# Editing a nanobody against toluene monooxygenase

The starting design was a nanobody (VHH) modelled against toluene monooxygenase from Nostocales, or possibly one domain of it. Every structure and binding outcome here was predicted, and none was measured.

Target sequence: MATIPLMAGFRGDFALILAFVENTDTMDVVAQKVAHHVIGKRLPSKKASMKVKHNERVLESHVTVAQANIQPQDYIEVFYDE

Starting design: EVQLVESGGGVVQPGGSLRLSCAASGFTFGFYHSSWVRQAPGKGPEWVSSIRDSGGLILYADSVKGRFTISRDNSKNTLYLQMNSLRPEDTALYYCAKEDERGMDLINYSSQGTLVTVSS

Computed backbone of the complex, before any changes:
């Protein structure tokens, strides 16, 4: 298990976020960590699942940071799948 | 009230060194990631380095690895950044940030930062 610092944005938010994830975290967990910075603070919640985009690929929710080969300081975008 | 006050910036020549300090009040560094972030004129914020807990996890951006050293003195509630082998591209406003219960934004809400200018 290794901690990975990621640059993250939530679609529709103005801030760039520094997120500390574990290389074993799934995209579902990653999305929740990023959303925690933003939802209920700057953006409202929605009744939709969240997705993670990395290097122009939308990743499946069960994929881990390690499986996606996400590197430190890589940028990811989190968004509601609607 | 959480306050972070940076100091130690200045003008130095390429290859020079500076040590930045970030004095904190209103919280205890020990539980949270503490980070140095910099922002060059006309650019967005750039993460530089982070330290968590009592130093059990230290991370550096590739651009500063081997030249910068982050440290924290919990007895003085102070975060440090030792910057060696400075380059013109290190010119930026440097500020510290801490993770709260909701995470860490790179937007500077609570401090003025300290300016580092690397110029011949």
């Amino acid at each position: 298990m290794a901690t990975i610092p990621l640059m993250a944005g939530f679609r529709g938010d103005f801030a760039l976020i520094l997120a500390f994830v574990e290389n074993t975290d799934t995209m579902d967990v990653v999305a929740q960590k990023v959303a925690h910075h933003v939802i209920g603070k700057r953006l409202p919640s929605k009744k939709a699942s969240m997705k993670v985009k990395h290097n122009e690929r939308v990743l499946e929710s069960h994929v881990t940071v390690a499986q996606a080969n996400i590197q430190p300081q890589d940028y990811i975008e989190v968004f509601y799948d609607e | 009230e959480v306050q972070l006050v940076e100091s130690g910036g200045g003008v130095v020549q390429p290859g020079g060194s500076l040590r930045l300090s970030c004095a904190a009040s209103g919280f205890t560094f020990g539980f949270y990631h503490s980070s140095w972030v910099r922002q060059a004129p006309g650019k967005g914020p750039e993460w530089v380095s982070s330290i968590r807990d009592s130093g059990g996890l230290i991370l550096y951006a590739d651009s500063v690895k081997g030249r910068f050293t982050i440290s924290r003195d919990n007895s003085k509630n102070t975060l440090y950044l030792q910057m060696n082998s400075l380059r013109p591209e290190d010119t930026a406003l440097y500020y510290c940030a801490k993770e709260d219960e909701r995470g860490m934004d790179l937007i500077n809400y609570s401090s003025q930062g300290t300016l580092v200018t690397v110029s011949s």

Numbering runs sequentially along each chain, rather than by an antibody scheme.

The binder's CDR3 loop lay along a target strand, with M104 and L106 forming backbone hydrogen bonds to target L18 and L16. Binder D105 made salt bridges with target K41 and R42, while E101 and R102 reached the target helix at H36 and H37. Binder H33, S50 and L59 gathered around target F20, and I107 rested against target F14 and A15.

Each step was compared with the template, meaning the best design up to that point.

## Step 1: D105I

D105I was predicted to impair binding and was not kept. The aspartate had paired with target K41 and R42, whose positive charges isoleucine cannot balance. That loss was a plausible cause, although the variant could not be placed reliably.

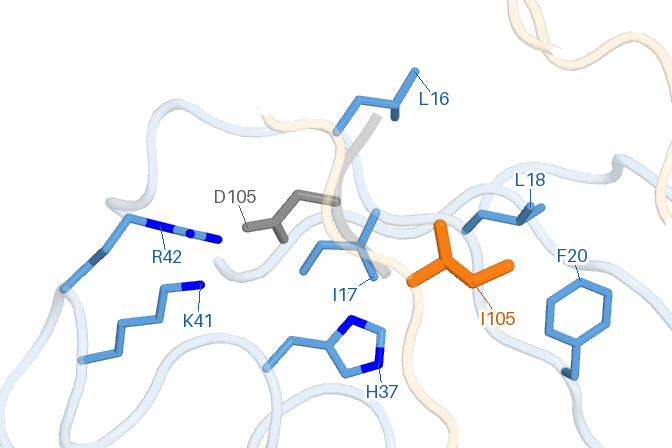
D105I overlaid on the template's pose, with the old side chain gray, the new one orange, and target residues including K41 and R42 blue. Dashes in these pictures mark polar contacts in a single prediction; the discussion ignores those that don't recur across predictions.

## Step 2: H33W+R102D

Predicted affinity increased with H33W+R102D, which became the template. The larger W33 ring kept contact with target F20 and also reached T3. Position 102 traded contacts with target H36, H37 and I39 for a backbone hydrogen bond to F20 and packing against K33, a suitable neighbour for an acid. Binder D62 also gained a hydrogen bond to target Q73. Neither edit could be credited alone.

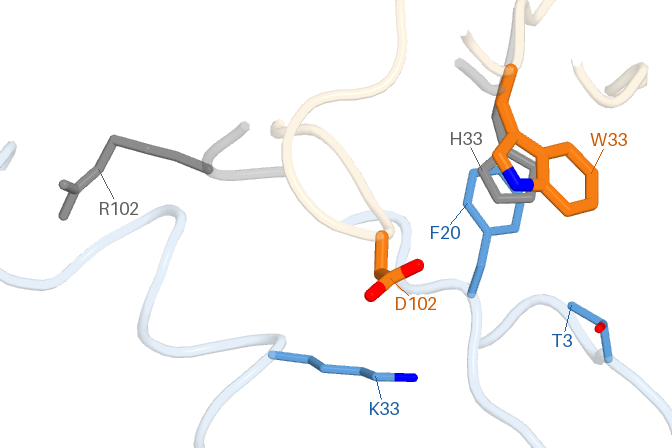
H33W+R102D with target T3, F20 and K33, the earlier binder overlaid on the new pose.

## Step 3: G55D

G55D was predicted to be helpful and was carried forward. Neither glycine nor aspartate touched the target consistently, so the contacts did not explain the gain.

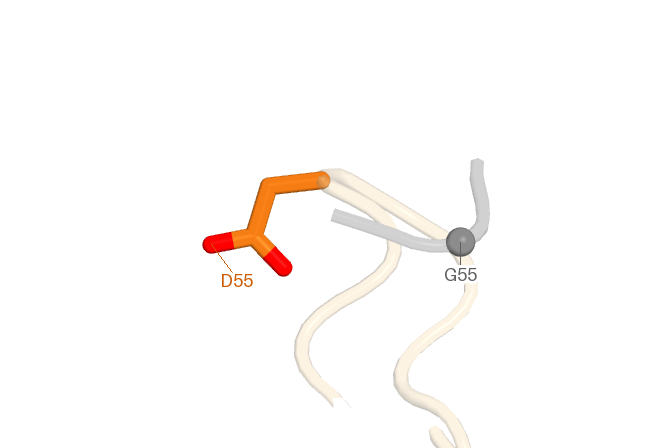
G55D, with the earlier binder overlaid on the new pose and no target residue near enough to draw.

## Step 4: D105I+N108D

D105I+N108D underperformed in silico and was dropped. The pose shifted, and position 105 exchanged its salt bridge with target R42 for contacts with L18 and F20. Binder D102 and M104 lost their backbone bonds to the target strand, suggesting that the loop had slipped. N108 had grazed target R42, whereas D108 made no lasting contact.

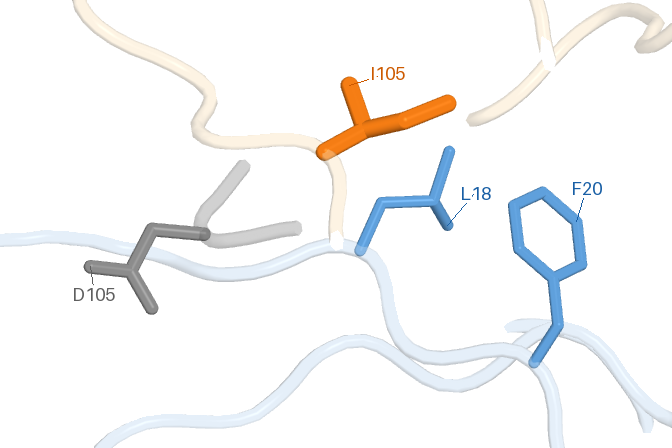
D105I with target L18 and F20, the earlier binder overlaid on the new pose.

## Step 5: M104E+N108M

Predicted affinity decreased with M104E+N108M, so the template stayed. E104 kept the backbone bond to target L18 but lost methionine's packing there, while M108 gained contact with target F14. A charge beside nonpolar L18 may have been costly, but the edits were not separated.

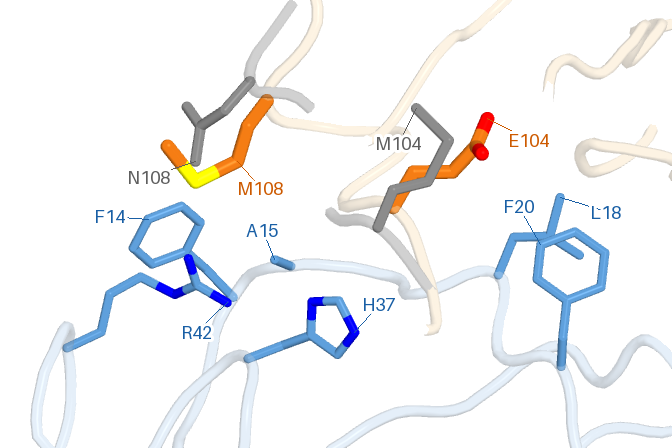
M104E+N108M among target F14, L18, F20 and R42.

## Step 6: L59R+I107L

L59R+I107L was predicted to be very harmful and was discarded. L59 had lain against target P5 and F20, and I107 against target F14 and A15. Adding charge to one nonpolar patch or changing shape at the other could have spoiled the fit, but no dependable pose emerged to show which.

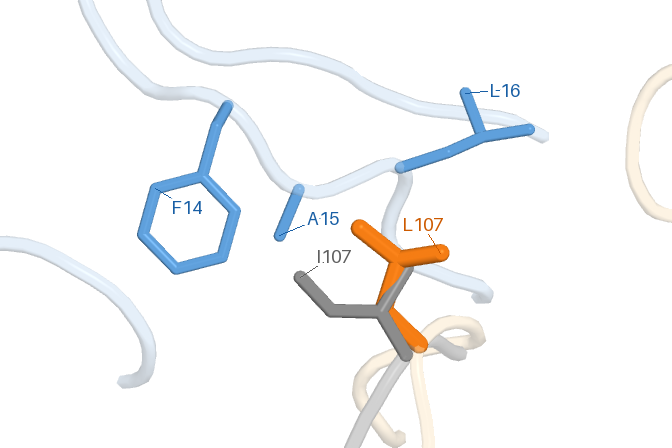
I107L beside target F14, A15 and L16.

## Step 7: E101Y+G103S

E101Y+G103S was predicted to improve binding greatly, and both edits entered the template. E101 had no stable contact by this stage, whereas Y101 lay against target K33 and H36. G103 had only brushed the surface. S103 fitted against target A19 and K33 and hydrogen-bonded to H37 and the K33 backbone. Binder M104 and D105 also gained contacts with target H37, so the pair appeared to fasten the loop to the helix.

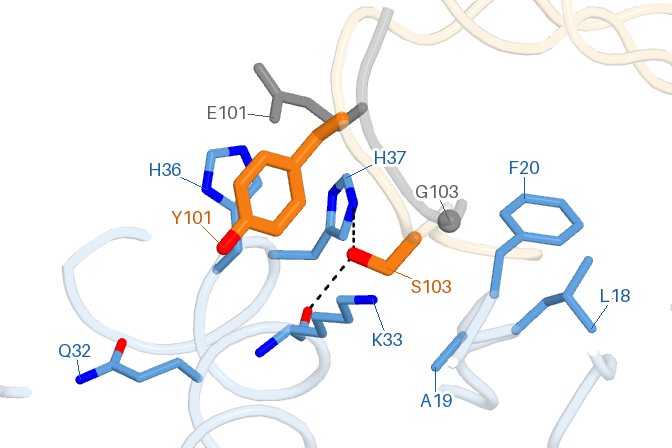
E101Y+G103S with target A19, K33, H36 and H37.

## Step 8: M104T

Predicted affinity decreased sharply with M104T, which was rejected. Threonine retained the backbone bond to target L18 but lost the packing there and the bond to H37. It is short, polar and branched next to the backbone, any of which may have suited this site poorly.

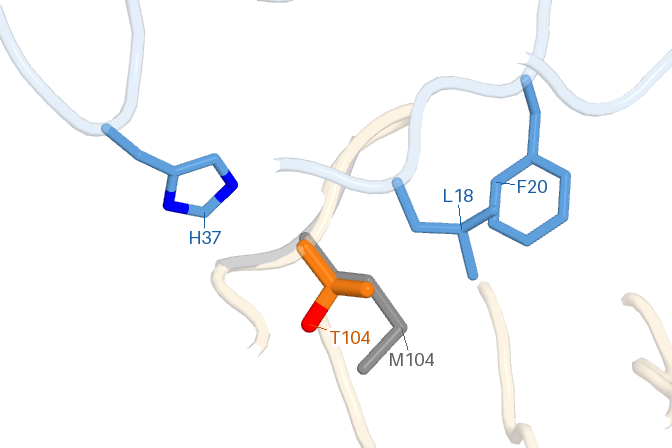
M104T beside target L18, F20 and H37.

## Step 9: S103Y+M104I

S103Y+M104I underperformed badly in silico, leaving the template unchanged. Both new residues merely skimmed the target, giving up the hydrogen bonds to its L18, K33 and H37. Tyrosine was probably too bulky for serine's place, and isoleucine's branching may have added strain.

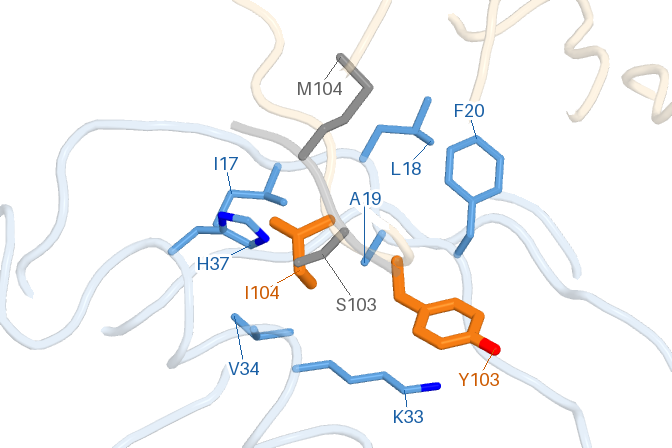
S103Y+M104I among target L18, A19, F20, K33 and H37.

## Step 10: R52Y+M104T

R52Y+M104T was predicted to impair binding severely and was set aside. Binder R52 had formed a salt bridge with target E22, while Y52 found no regular partner. T104 kept both bond and packing with target L18 this time, but again lost H37. Since M104T alone had been very costly, the share due to R52Y was unclear.

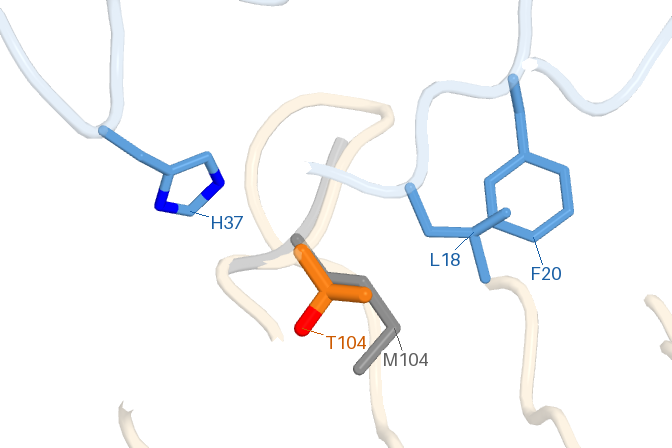
M104T with target L18, F20 and H37.

## Step 11: S50R+S103K

With S50R+S103K, predicted affinity decreased steeply, and neither edit was kept. S50 had touched target F20, and S103 had nestled between the target's strand and helix. Long, positive side chains may have crowded these sites, though the modelled pose was too uncertain to tell.

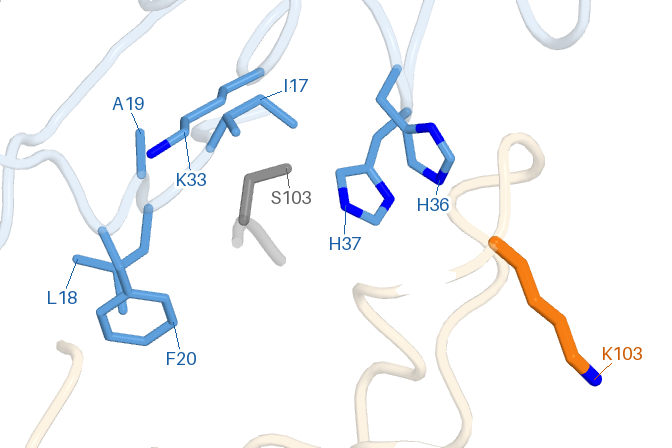
S103K overlaid on the template's pose, near target A19, K33 and H37.

## Step 12: Y101E

The reversion Y101E was predicted to be very harmful, so tyrosine stayed. Glutamate still touched target H36 and even hydrogen-bonded to it, but binder positions 101 and 103 both lost their packing against target K33. This isolated a contribution from Y101, probably through its ring spanning both helix residues.

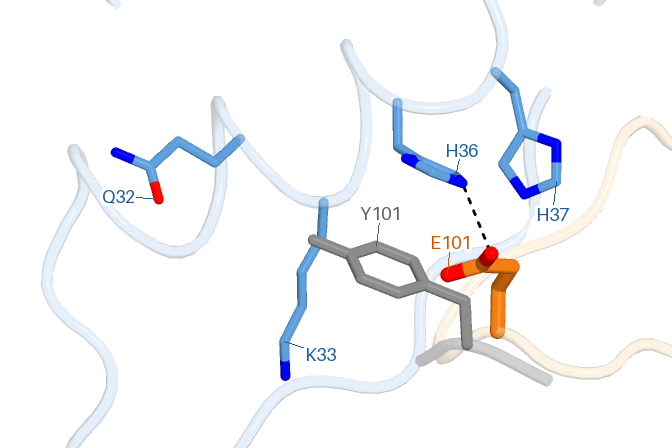
Y101E beside target Q32, K33, H36 and H37.

## Step 13: Y101R+S103A

Y101R+S103A underperformed the template in silico and was not adopted. R101 engaged target H36 but missed K33. A103 still fitted against target A19 and kept its backbone bond to H37, but lacked a hydroxyl for serine's other hydrogen bonds. Either loss could have mattered.

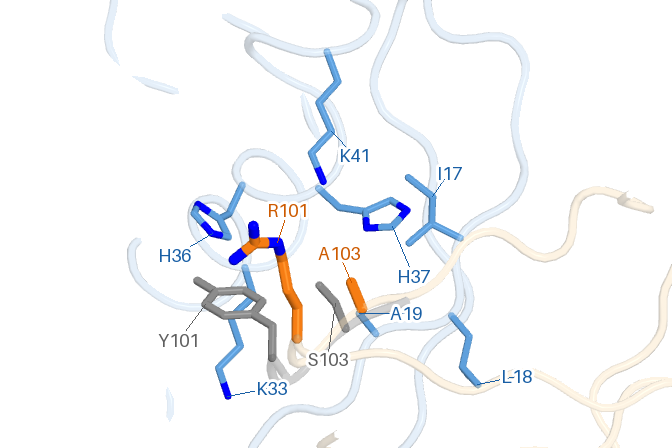
Y101R+S103A with target A19, K33, H36 and H37.

## Step 14: S103Y+D105N

S103Y+D105N was predicted to impair binding strongly and was dropped. In a shifted pose, Y103 scarcely reached target H37, and neutral N105 left target R42 for L18 and F20. The salt bridge from binder R52 to target E22 also disappeared. The resemblance to step 4 suggested that D105 helped hold the loop in register.

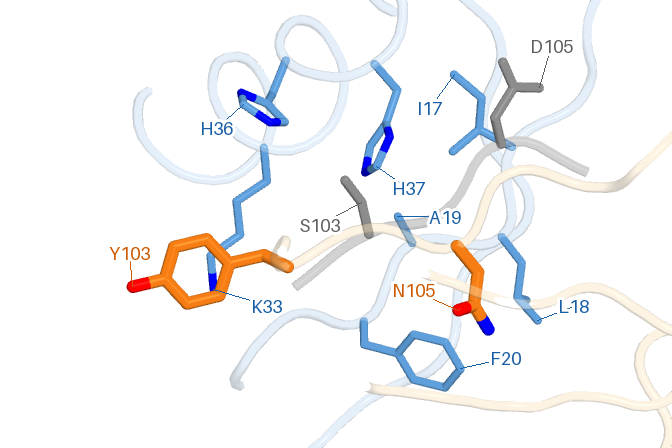
S103Y+D105N among target L18, F20, K33 and H37.

## Step 15: M104L

M104L was predicted to be harmless but no better, so methionine remained. Leucine kept the backbone bond to target L18 while losing the packing there and the bond to H37. Threonine had lost the same contacts in step 8, so those losses could not explain the difference. A nonpolar side chain without a branch next to the backbone may have mattered more.

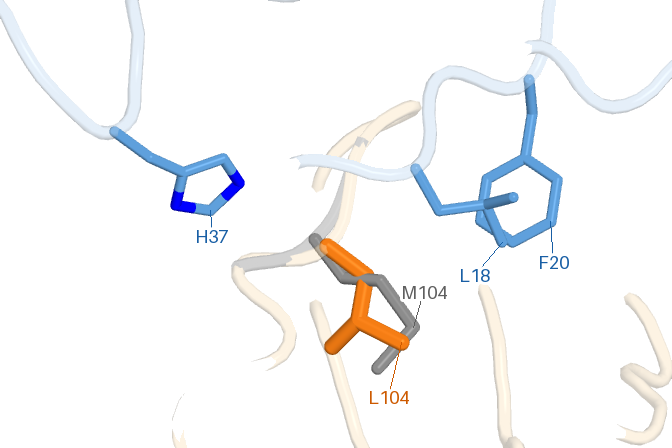
M104L beside target L18, F20 and H37.

## Step 16: D102E

Predicted affinity decreased with D102E, and aspartate was retained. Glutamate preserved the backbone bond to target F20 and the packing against K33, but lost the salt bridge that D102 made with that lysine in this template. Binder S103 and M104 also lost helix contacts. With charge unchanged, the extra length was the likely problem.

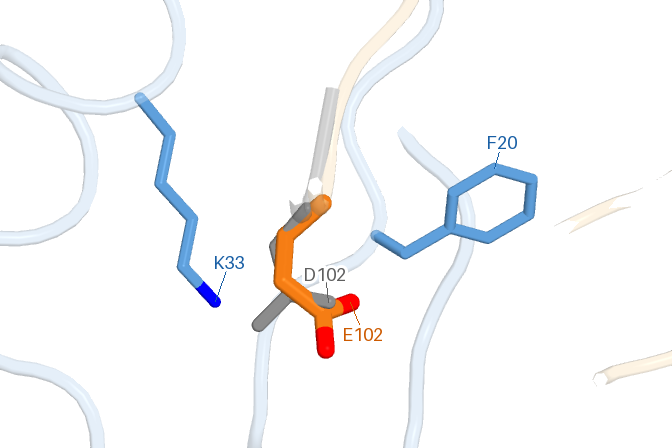
D102E with target F20 and K33.

## Step 17: S103Y

S103Y alone was predicted to be highly harmful and was rejected. Tyrosine contacted target H36 and H37 but gave up serine's hold on A19 and K33. Binder R52 and D62 also lost their links to target E22 and Q73, suggesting that bulk here disturbed the wider interface.

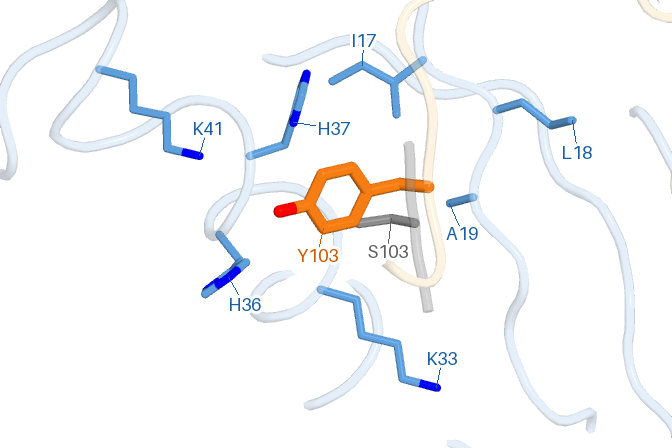
S103Y among target A19, K33, H36 and H37.

## H33W+G55D+E101Y+R102D+G103S

The best design was the template from step 7, which far outperformed the start in silico and had a confidently predicted interface.

Final sequence: EVQLVESGGGVVQPGGSLRLSCAASGFTFGFYWSSWVRQAPGKGPEWVSSIRDSDGLILYADSVKGRFTISRDNSKNTLYLQMNSLRPEDTALYYCAKEDYDSMDLINYSSQGTLVTVSS

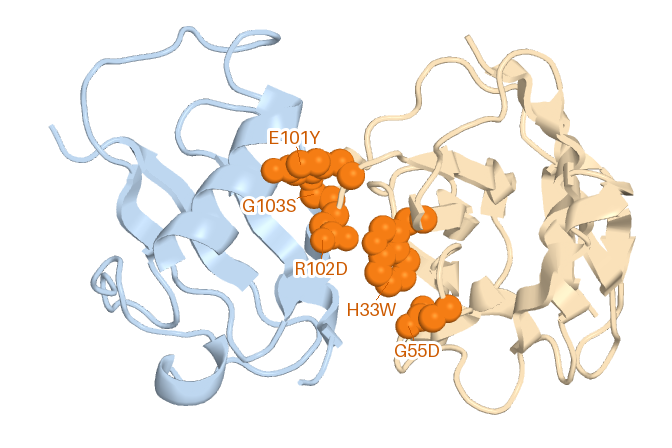
The final complex, with the target pale blue, the binder pale orange, and side chains differing from the start as orange spheres.

## What this target wanted from a binder

The predictions favored a CDR3 loop that gripped both strand and helix. Binder D102, M104 and L106 paired backbones with target F20, L18 and L16. The preferred side chains were tyrosine at 101 against target K33 and H36, short acids at 102 and 105 facing target K33 and R42, a small hydrogen-bonding serine at 103, and methionine or leucine at 104.

Around that core, binder W33, W47, L59 and I107 covered largely nonpolar surface, and R52 paired with target E22, though none was tested alone. Aspartate at 55 was favored without an evident contact.

The predictions argued against bulk at 103, threonine at 104, glutamate at 101 or 102, and removing the acid at 105. More tentatively, since these came only in paired edits, they disfavored glutamate or isoleucine at 104 and arginine at 50 or 59 beside target F20.